A lone tyrosine stands among the acidic, basic and small side chains of a helical patch on the target, a Tsi6 domain-containing protein. The binder is a nanobody, whose three variable loops are called CDR1, CDR2 and CDR3.

Target sequence, possibly a single domain of the protein: MSERLKLLESGKKRCDELLSKYPGSVALQSVAKQIEYLIELEQGIHSDRSRLKDITIGVLTAREIEQLDDDAAEIFYQIASASKVM

Starting nanobody: EVQLVESGGGVVQPGRSLRLSCAASGFTFSKNRMHWVRQAPGKGLEWIGNIRRKGETNYNPSLKSLVTISRDDSTNTLYLQMNSLRAEDTAIYYCARGPGYGPVVEDIYVDYWGKGTLVTVSS

Structure prediction before any mutation:
């Protein structure tokens, strides 16, 4: 498993844990969907790179998630940064 | 009101070390991420690194071996230690508050900036 895929899977796990605590969070729901897109791209399930410019994980994390869970936010920021070179 | 006041800048010889301080007031310092950013003459802003609420740090990879960020929540003070200073480290150094990780300045969401402190590395 690539280092990037390990990071993405870790983010998925933390996002799912946060969603169990905050199931109505639109920001967490969006981050989850974006991480799933990135995982599928990294695994080669699809090759659609056109949505990489639409990743908002960093902004959503800064505005909505860091105050809920600083450790999870760090993972999401790393994912946002990694997505810029995928 | 939020205030961030940097100190410790000045003229220093190449090869020397320097420690900058940032005194924070007007907010709960211990609950906020803090960043150091610098701007060399004629250049854009360069993110140096940050420190999280639990004390973990992230650094610009190009500067990681030269700098150390620390915080003292009991005195509301952020620190930047710089070693083996070079002429290219001449810049205005800012402390900043805001969420974010940022390997680049565009990825941090600074909501308050200090006034900056000038460091000049000159023989």
């Amino acid at each position: 498993m690539s280092e990037r895929l390990k990071l993405l899977e870790s983010g998925k796990k933390r996002c799912d844990e946060l969603l169990s605590k905050y199931p109505g969070s639109v920001a967490l729901q969006s981050v989850a969907k974006q991480i799933e897109y990135l995982i599928e791209l990294e695994q080669g399930i699809h090759s659609d790179r056109s949505r990489l410019k639409d990743i908002t994980i960093g902004v959503l994390t800064a505005r909505e998630i860091e105050q809920l869970d600083d450790d999870a936010a760090e993972i999401f920021y790393q994912i946002a940064s990694a997505s810029k070179v995928m | 009101e939020v205030q961030l006041v940097e100190s410790g800048g000045g003229v220093v010889q190449p090869g020397r070390s320097l420690r900058l301080s940032c005194a924070a007031s007007g907010f709960t310092f211990s609950k906020n991420r803090m960043h150091w950013v610098r701007q060399a003459p004629g250049k854009g802003l360069e993110w140096i690194g940050n420190i999280r609420r639990k004390g973990e740090t992230n650094y610009n990879p190009s500067l990681k071996s030269l700098v150390t960020i620390s915080r003292d929540d009991s005195t509301n003070t952020l620190y930047l230690q710089m070693n083996s200073l070079r002429a290219e480290d001449t810049a205005i150094y800012y402390c900043a508050r805001g969420p974010g990780y940022g390997p680049v300045v565009e990825d941090i969401y600074v909501d308050y900036w200090g006034k900056g402190t000038l460091v000049t590395v000159s023989s």

Residues are numbered sequentially along each chain, without an antibody numbering scheme. Every structure and outcome here comes from computation, and nothing has been measured. Each trial makes one swap in the current lead, initially the starting nanobody, whose placement on the target is uncertain.

## Trial 1: R33->N

The swap R33->N in CDR1 scores below the starting design. A long, positive side chain gives way to a short, neutral amide, but neither version docks reliably enough to identify a lost contact.

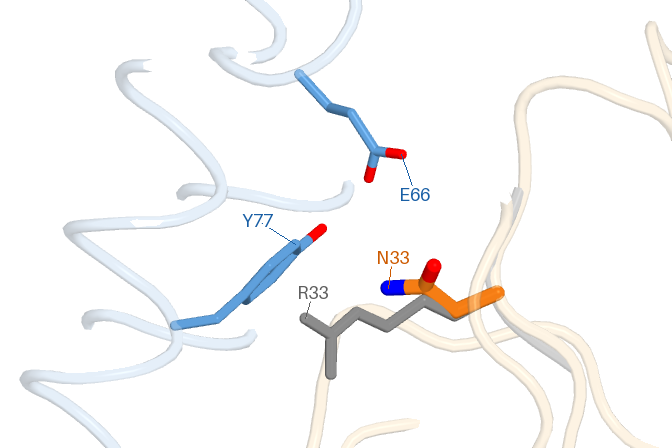
R33->N near target E66 and Y77, with the old binder laid onto the new pose, the old side chain gray, the new one orange and target residues blue. The close-ups each come from a single predicted structure, whose polar contacts are dashed; the description keeps to bonds found in a majority of the models.

## Trial 2: R52->H

In CDR2, R52->H is predicted to bind worse. Histidine has less reach than arginine and is mostly uncharged at neutral pH. Either difference could matter, though both poses are uncertain.

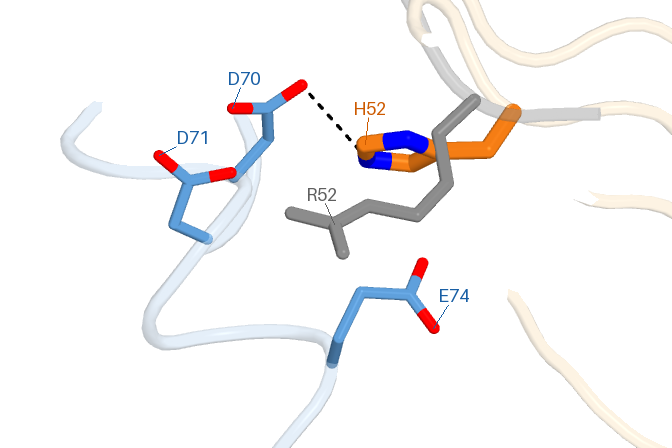
R52->H beside target D70, D71 and E74.

## Trial 3: R52->E

Reversing the charge with R52->E is expected to reduce affinity. Glutamate might be repelled by the target's acidic side chains, but there is no dependable pose to confirm this.

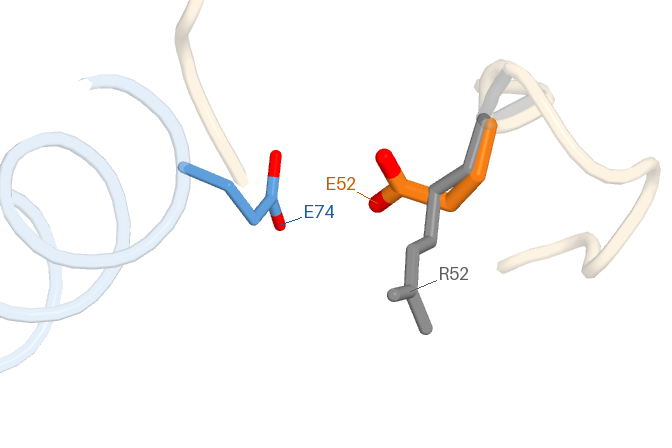
R52->E near target E74, with the old binder superposed on the new pose.

## Trial 4: R52->K

R52->K underperforms in silico, again without a settled pose. Lysine keeps the positive charge, so charge alone seems insufficient. All three replacements lack arginine's flat guanidinium group, which can donate several hydrogen bonds at once.

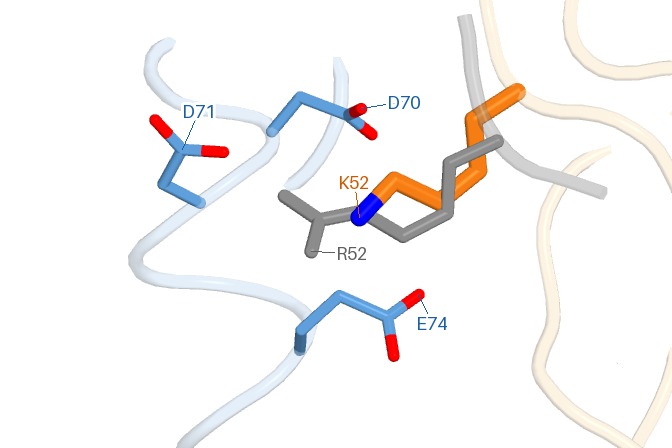
R52->K with target D70, D71 and E74.

## Trial 5: R33->A

With R33->A, the nanobody is predicted to bind worse. Alanine removes the charge and most of this CDR1 side chain, and the docking is too uncertain to show which loss matters.

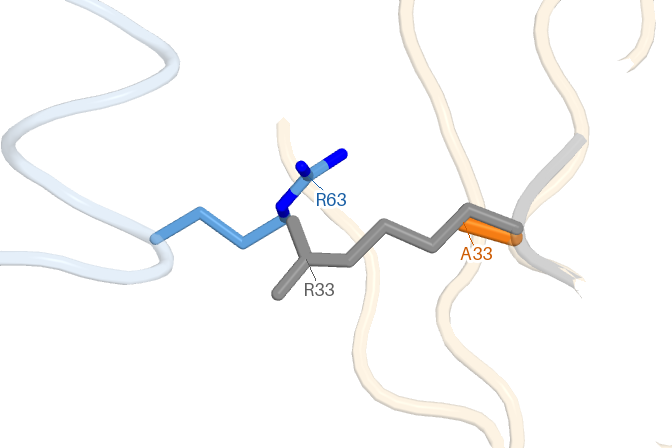
R33->A near target R63, with the old binder overlaid on the new pose.

## Trial 6: R33->S

R33->S scores below the current lead. Serine offers a hydroxyl close to the backbone, which apparently cannot stand in for a long, charged side chain. No contacts can be assigned with confidence.

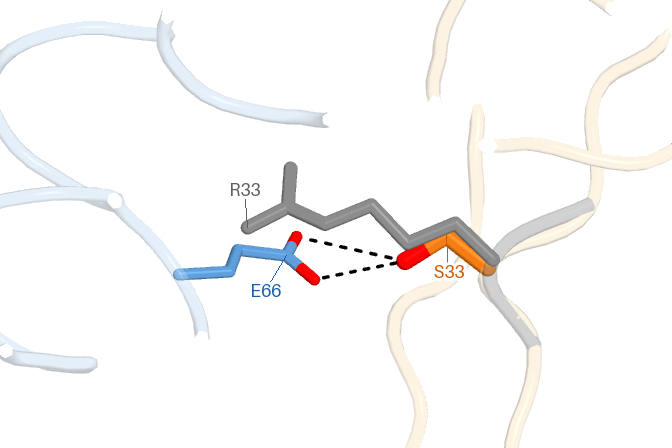
R33->S near target E66, with the old binder laid onto the new pose.

## Trial 7: K54->N

The CDR2 swap K54->N leaves predicted binding about the same and is not kept. Losing this positive charge has little apparent cost, although two poorly placed models say little about the lysine's role.

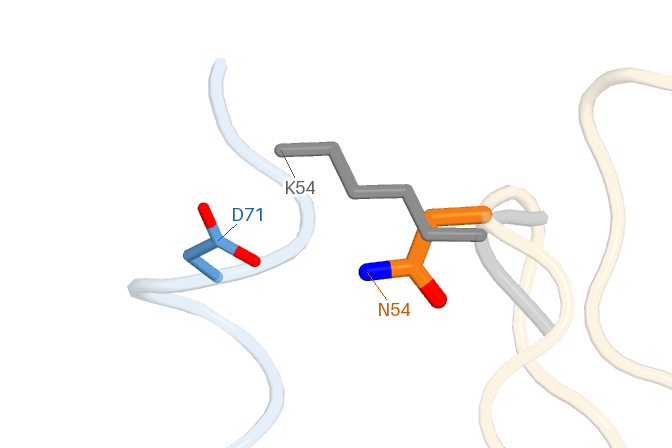
K54->N beside target D71.

## Trial 8: Y109->W

In CDR3, Y109->W is expected to reduce affinity. Tryptophan stays aromatic but is bulkier and lacks the hydroxyl. Without a trustworthy pose, the cause remains open.

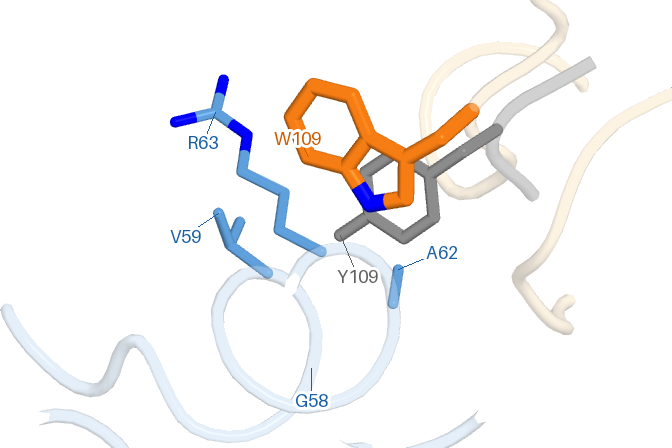
Y109->W with target G58, V59, A62 and R63.

## Trial 9: D107->S

D107->S scores level with the current lead, so aspartate stays. Trading this CDR3 carboxylate for a hydroxyl leaves the nanobody's placement unresolved.

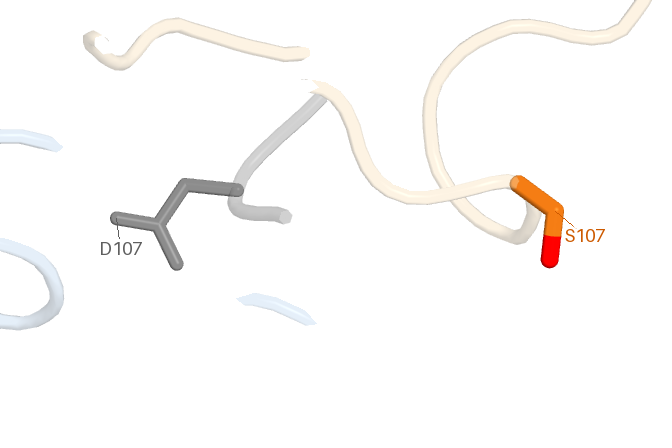
D107->S, with the old binder overlaid on the new pose and no target residue near enough to draw.

## Trial 10: R33->H

R33->H underperforms in silico, and its docking remains uncertain. Asparagine, alanine, serine and histidine all fall short here, which suggests that the position favors arginine's length, its charge or both.

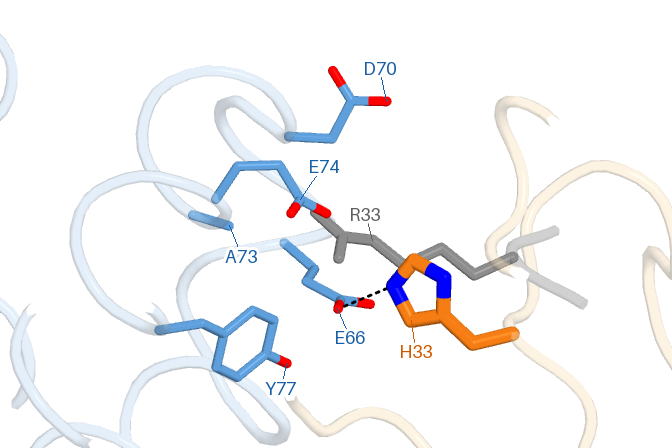
R33->H among target E66, D70, A73, E74 and Y77.

## Trial 11: G100->L

G100->L in CDR3 is predicted to bind worse, so the starting design remains the current lead. Leucine adds bulk and restricts the backbone, either of which might disturb the loop, but no reliable contacts support an explanation.

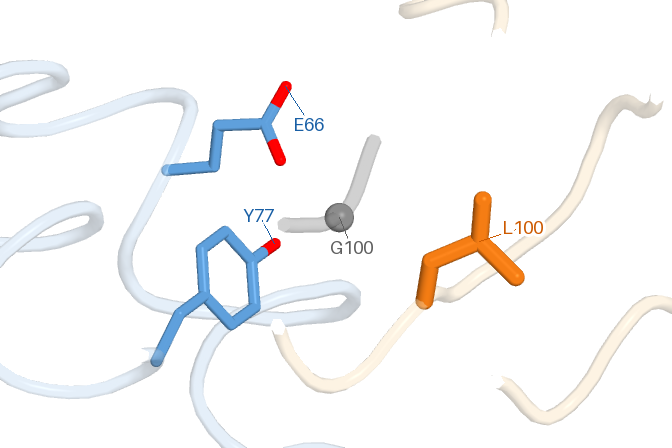
G100->L beside target E66 and Y77.

## Trial 12: F29->L

With F29->L in CDR1, the modelled interface improves, and this design becomes the current lead. The nanobody now adopts a pose whose contacts can be read, yet L29 itself makes no consistent contact with the target. The effect is presumably indirect: a smaller hydrophobic side chain may change how CDR1 sits against the body of the nanobody.

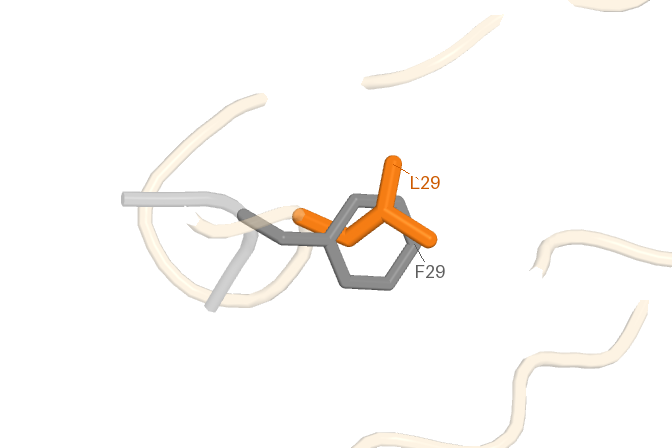
F29->L, with no target residue close enough to draw.

## Trial 13: V104->D

V104->D in CDR3 makes essentially no difference to predicted affinity and is not carried forward. Valine has no lasting contact with the target, whereas aspartate forms a salt bridge with target K84. The cost of stripping water from the two charges may cancel their attraction, so a new salt bridge need not be a net gain.

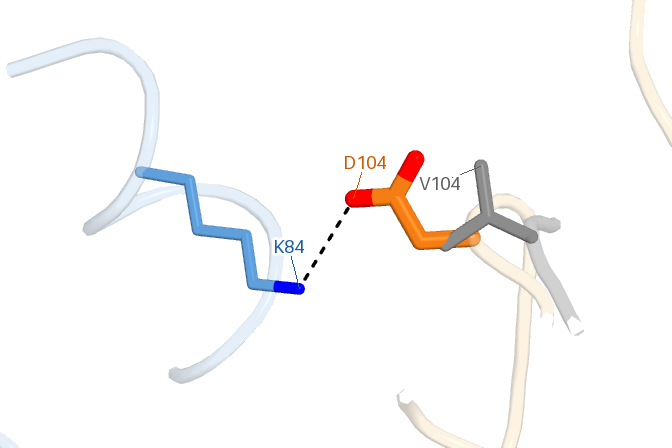
V104->D beside target K84.

## Trial 14: G100->R

G100->R scores far below the current lead. The glycine backbone hydrogen-bonds to target E66 and Y77, while the arginine variant no longer docks convincingly. Together with the leucine result, this suggests that the loop needs glycine's small size or flexibility to bring its backbone against the target.

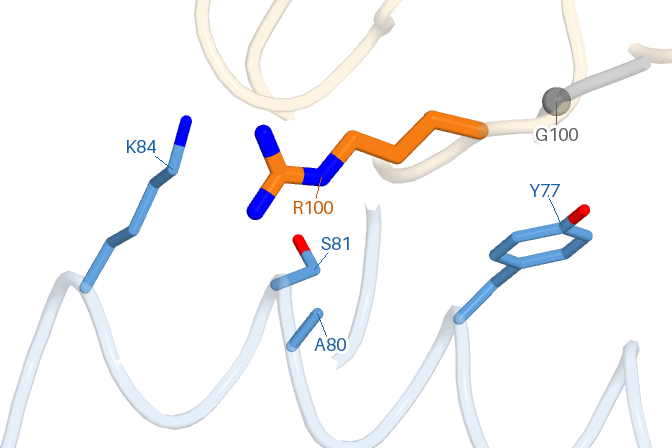
G100->R with target Y77, A80, S81 and K84.

## Trial 15: R53->L

The modelled interface deteriorates with R53->L in CDR2. Arginine forms salt bridges with target E66 and D70, whereas leucine only grazes D70. A hydrocarbon side chain cannot pair with these carboxylates, which probably explains the decline, and R53 stays.

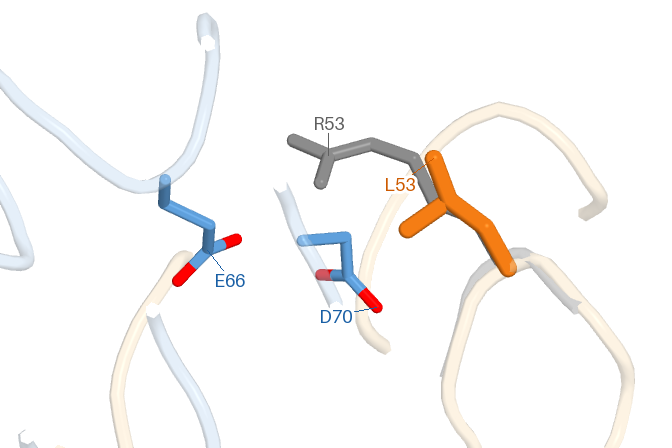
R53->L beside target E66 and D70.

## Trial 16: Y101->N

Y101->N in CDR3 is expected to enhance affinity greatly, and it joins L29 in the current lead. Tyrosine rests against target E74, Y77 and Q78. Asparagine still lies against Y77 and now hydrogen-bonds to E74, so a compact donor may suit this spot better than a large ring.

Elsewhere, binder R33 loses its packing against target Y77, and binder E56 approaches the like-charged target D71. Neither shift looks helpful, so the contacts may explain only part of the gain.

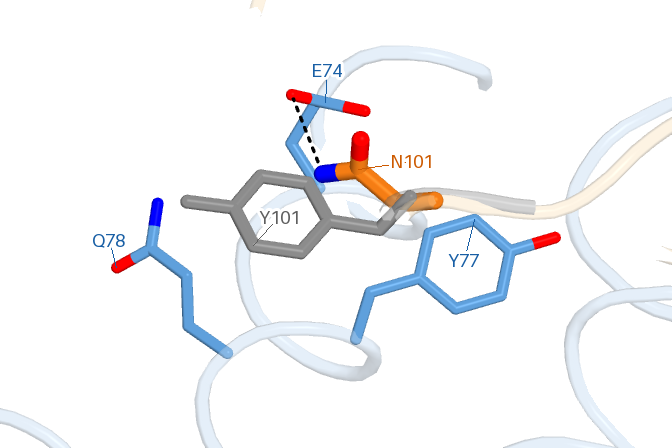
Y101->N with target E74, Y77 and Q78.

## Trial 17: P99->G

P99->G in CDR3 outperforms the current lead in silico and is carried forward. Proline sits against target A62, while glycine only brushes A62, E66 and Y77. Other binder residues gain contacts: R52 forms a salt bridge with target E74, R53 meets target Q67, and Y109 meets target G58. Binder E56 also moves away from target D71.

Hydrogen bonds are lost from binder N58 to target E74 and from the binder's G100 backbone to target E66. On balance, freeing the backbone from proline's ring may let the whole interface settle more favorably.

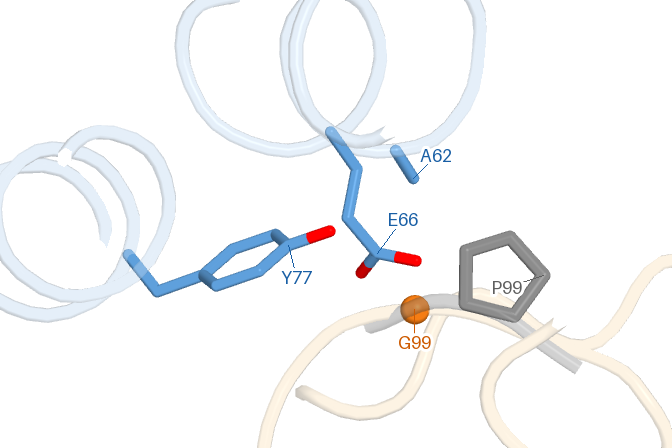
P99->G with target A62, E66 and Y77.

## Trial 18: D107->N

D107->N is predicted to bind far worse and is dropped. Aspartate hydrogen-bonds to target S81 and forms a salt bridge with target K84, while the similarly sized asparagine merely leans on K84. The negative charge therefore seems important in this pose. Serine's lack of effect in trial 9 may reflect an earlier design with no settled interface to disrupt.

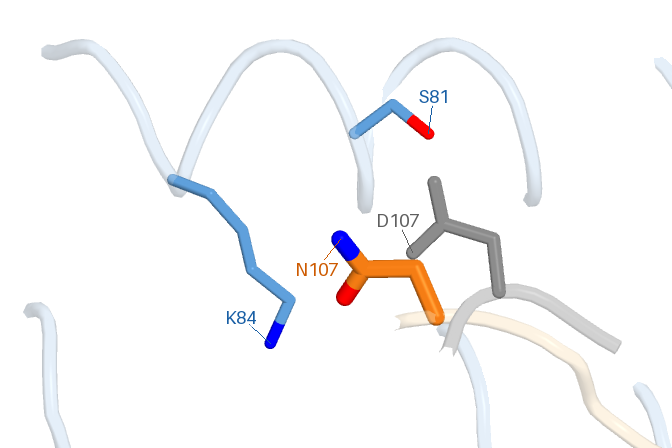
D107->N beside target S81 and K84.

## Trial 19: G99->Y

G99->Y scores below the current lead, so glycine stays. Tyrosine presses against target A62 and E66, binder G100 regains its backbone hydrogen bond to E66, and binder N101 packs against target Y77. However, binder R53 loses its packing with target Q67, as does binder Y109 with target Y77. Like proline, tyrosine may gain local contact at the expense of the wider fit.

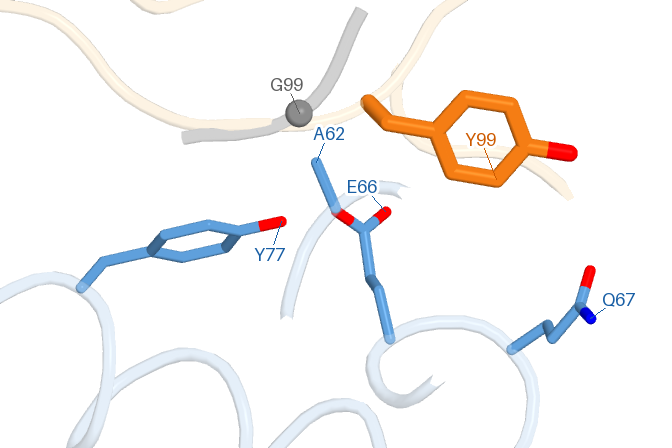
G99->Y among target A62, E66, Q67 and Y77.

## The resulting design

The best design overall carries F29->L/P99->G/Y101->N. It is predicted to bind far better than the start, and its interface is modelled with confidence.

Final nanobody: EVQLVESGGGVVQPGRSLRLSCAASGFTLSKNRMHWVRQAPGKGLEWIGNIRRKGETNYNPSLKSLVTISRDDSTNTLYLQMNSLRAEDTAIYYCARGGGNGPVVEDIYVDYWGKGTLVTVSS

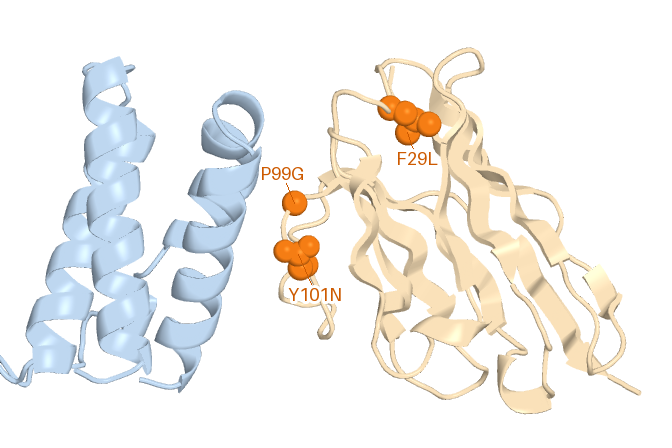
The whole final complex, with the target pale blue, the binder pale orange and the side chains that differ from the start as orange spheres.

The predictions favor positive binder side chains facing the target's acidic residues. R33 forms salt bridges with target E66, D70 and E74, R52 with target D70, D71 and E74, and R53 with target E66. Arginine outperforms every alternative tried at these positions, including lysine at 52. Binder K54 pairs with target D71, though its only swap, made before the pose settles, changes little.

In CDR3, the models favor glycine at 100, whose backbone hydrogen-bonds to target Y77, a small amide at 101 for target E74, and a carboxylate at 107 for target S81 and K84. Binder Y109 supplies aromatic packing against target G58, V59, A62 and Y77. Leucine at 29 and glycine at 99 appear to help indirectly.

The predictions argue against replacing those arginines, neutralizing D107, enlarging Y109 to tryptophan or placing bulky side chains at 99 to 101. They favor a binder that meets the acidic patch with arginines and runs a slim, flexible loop past the target's tyrosine.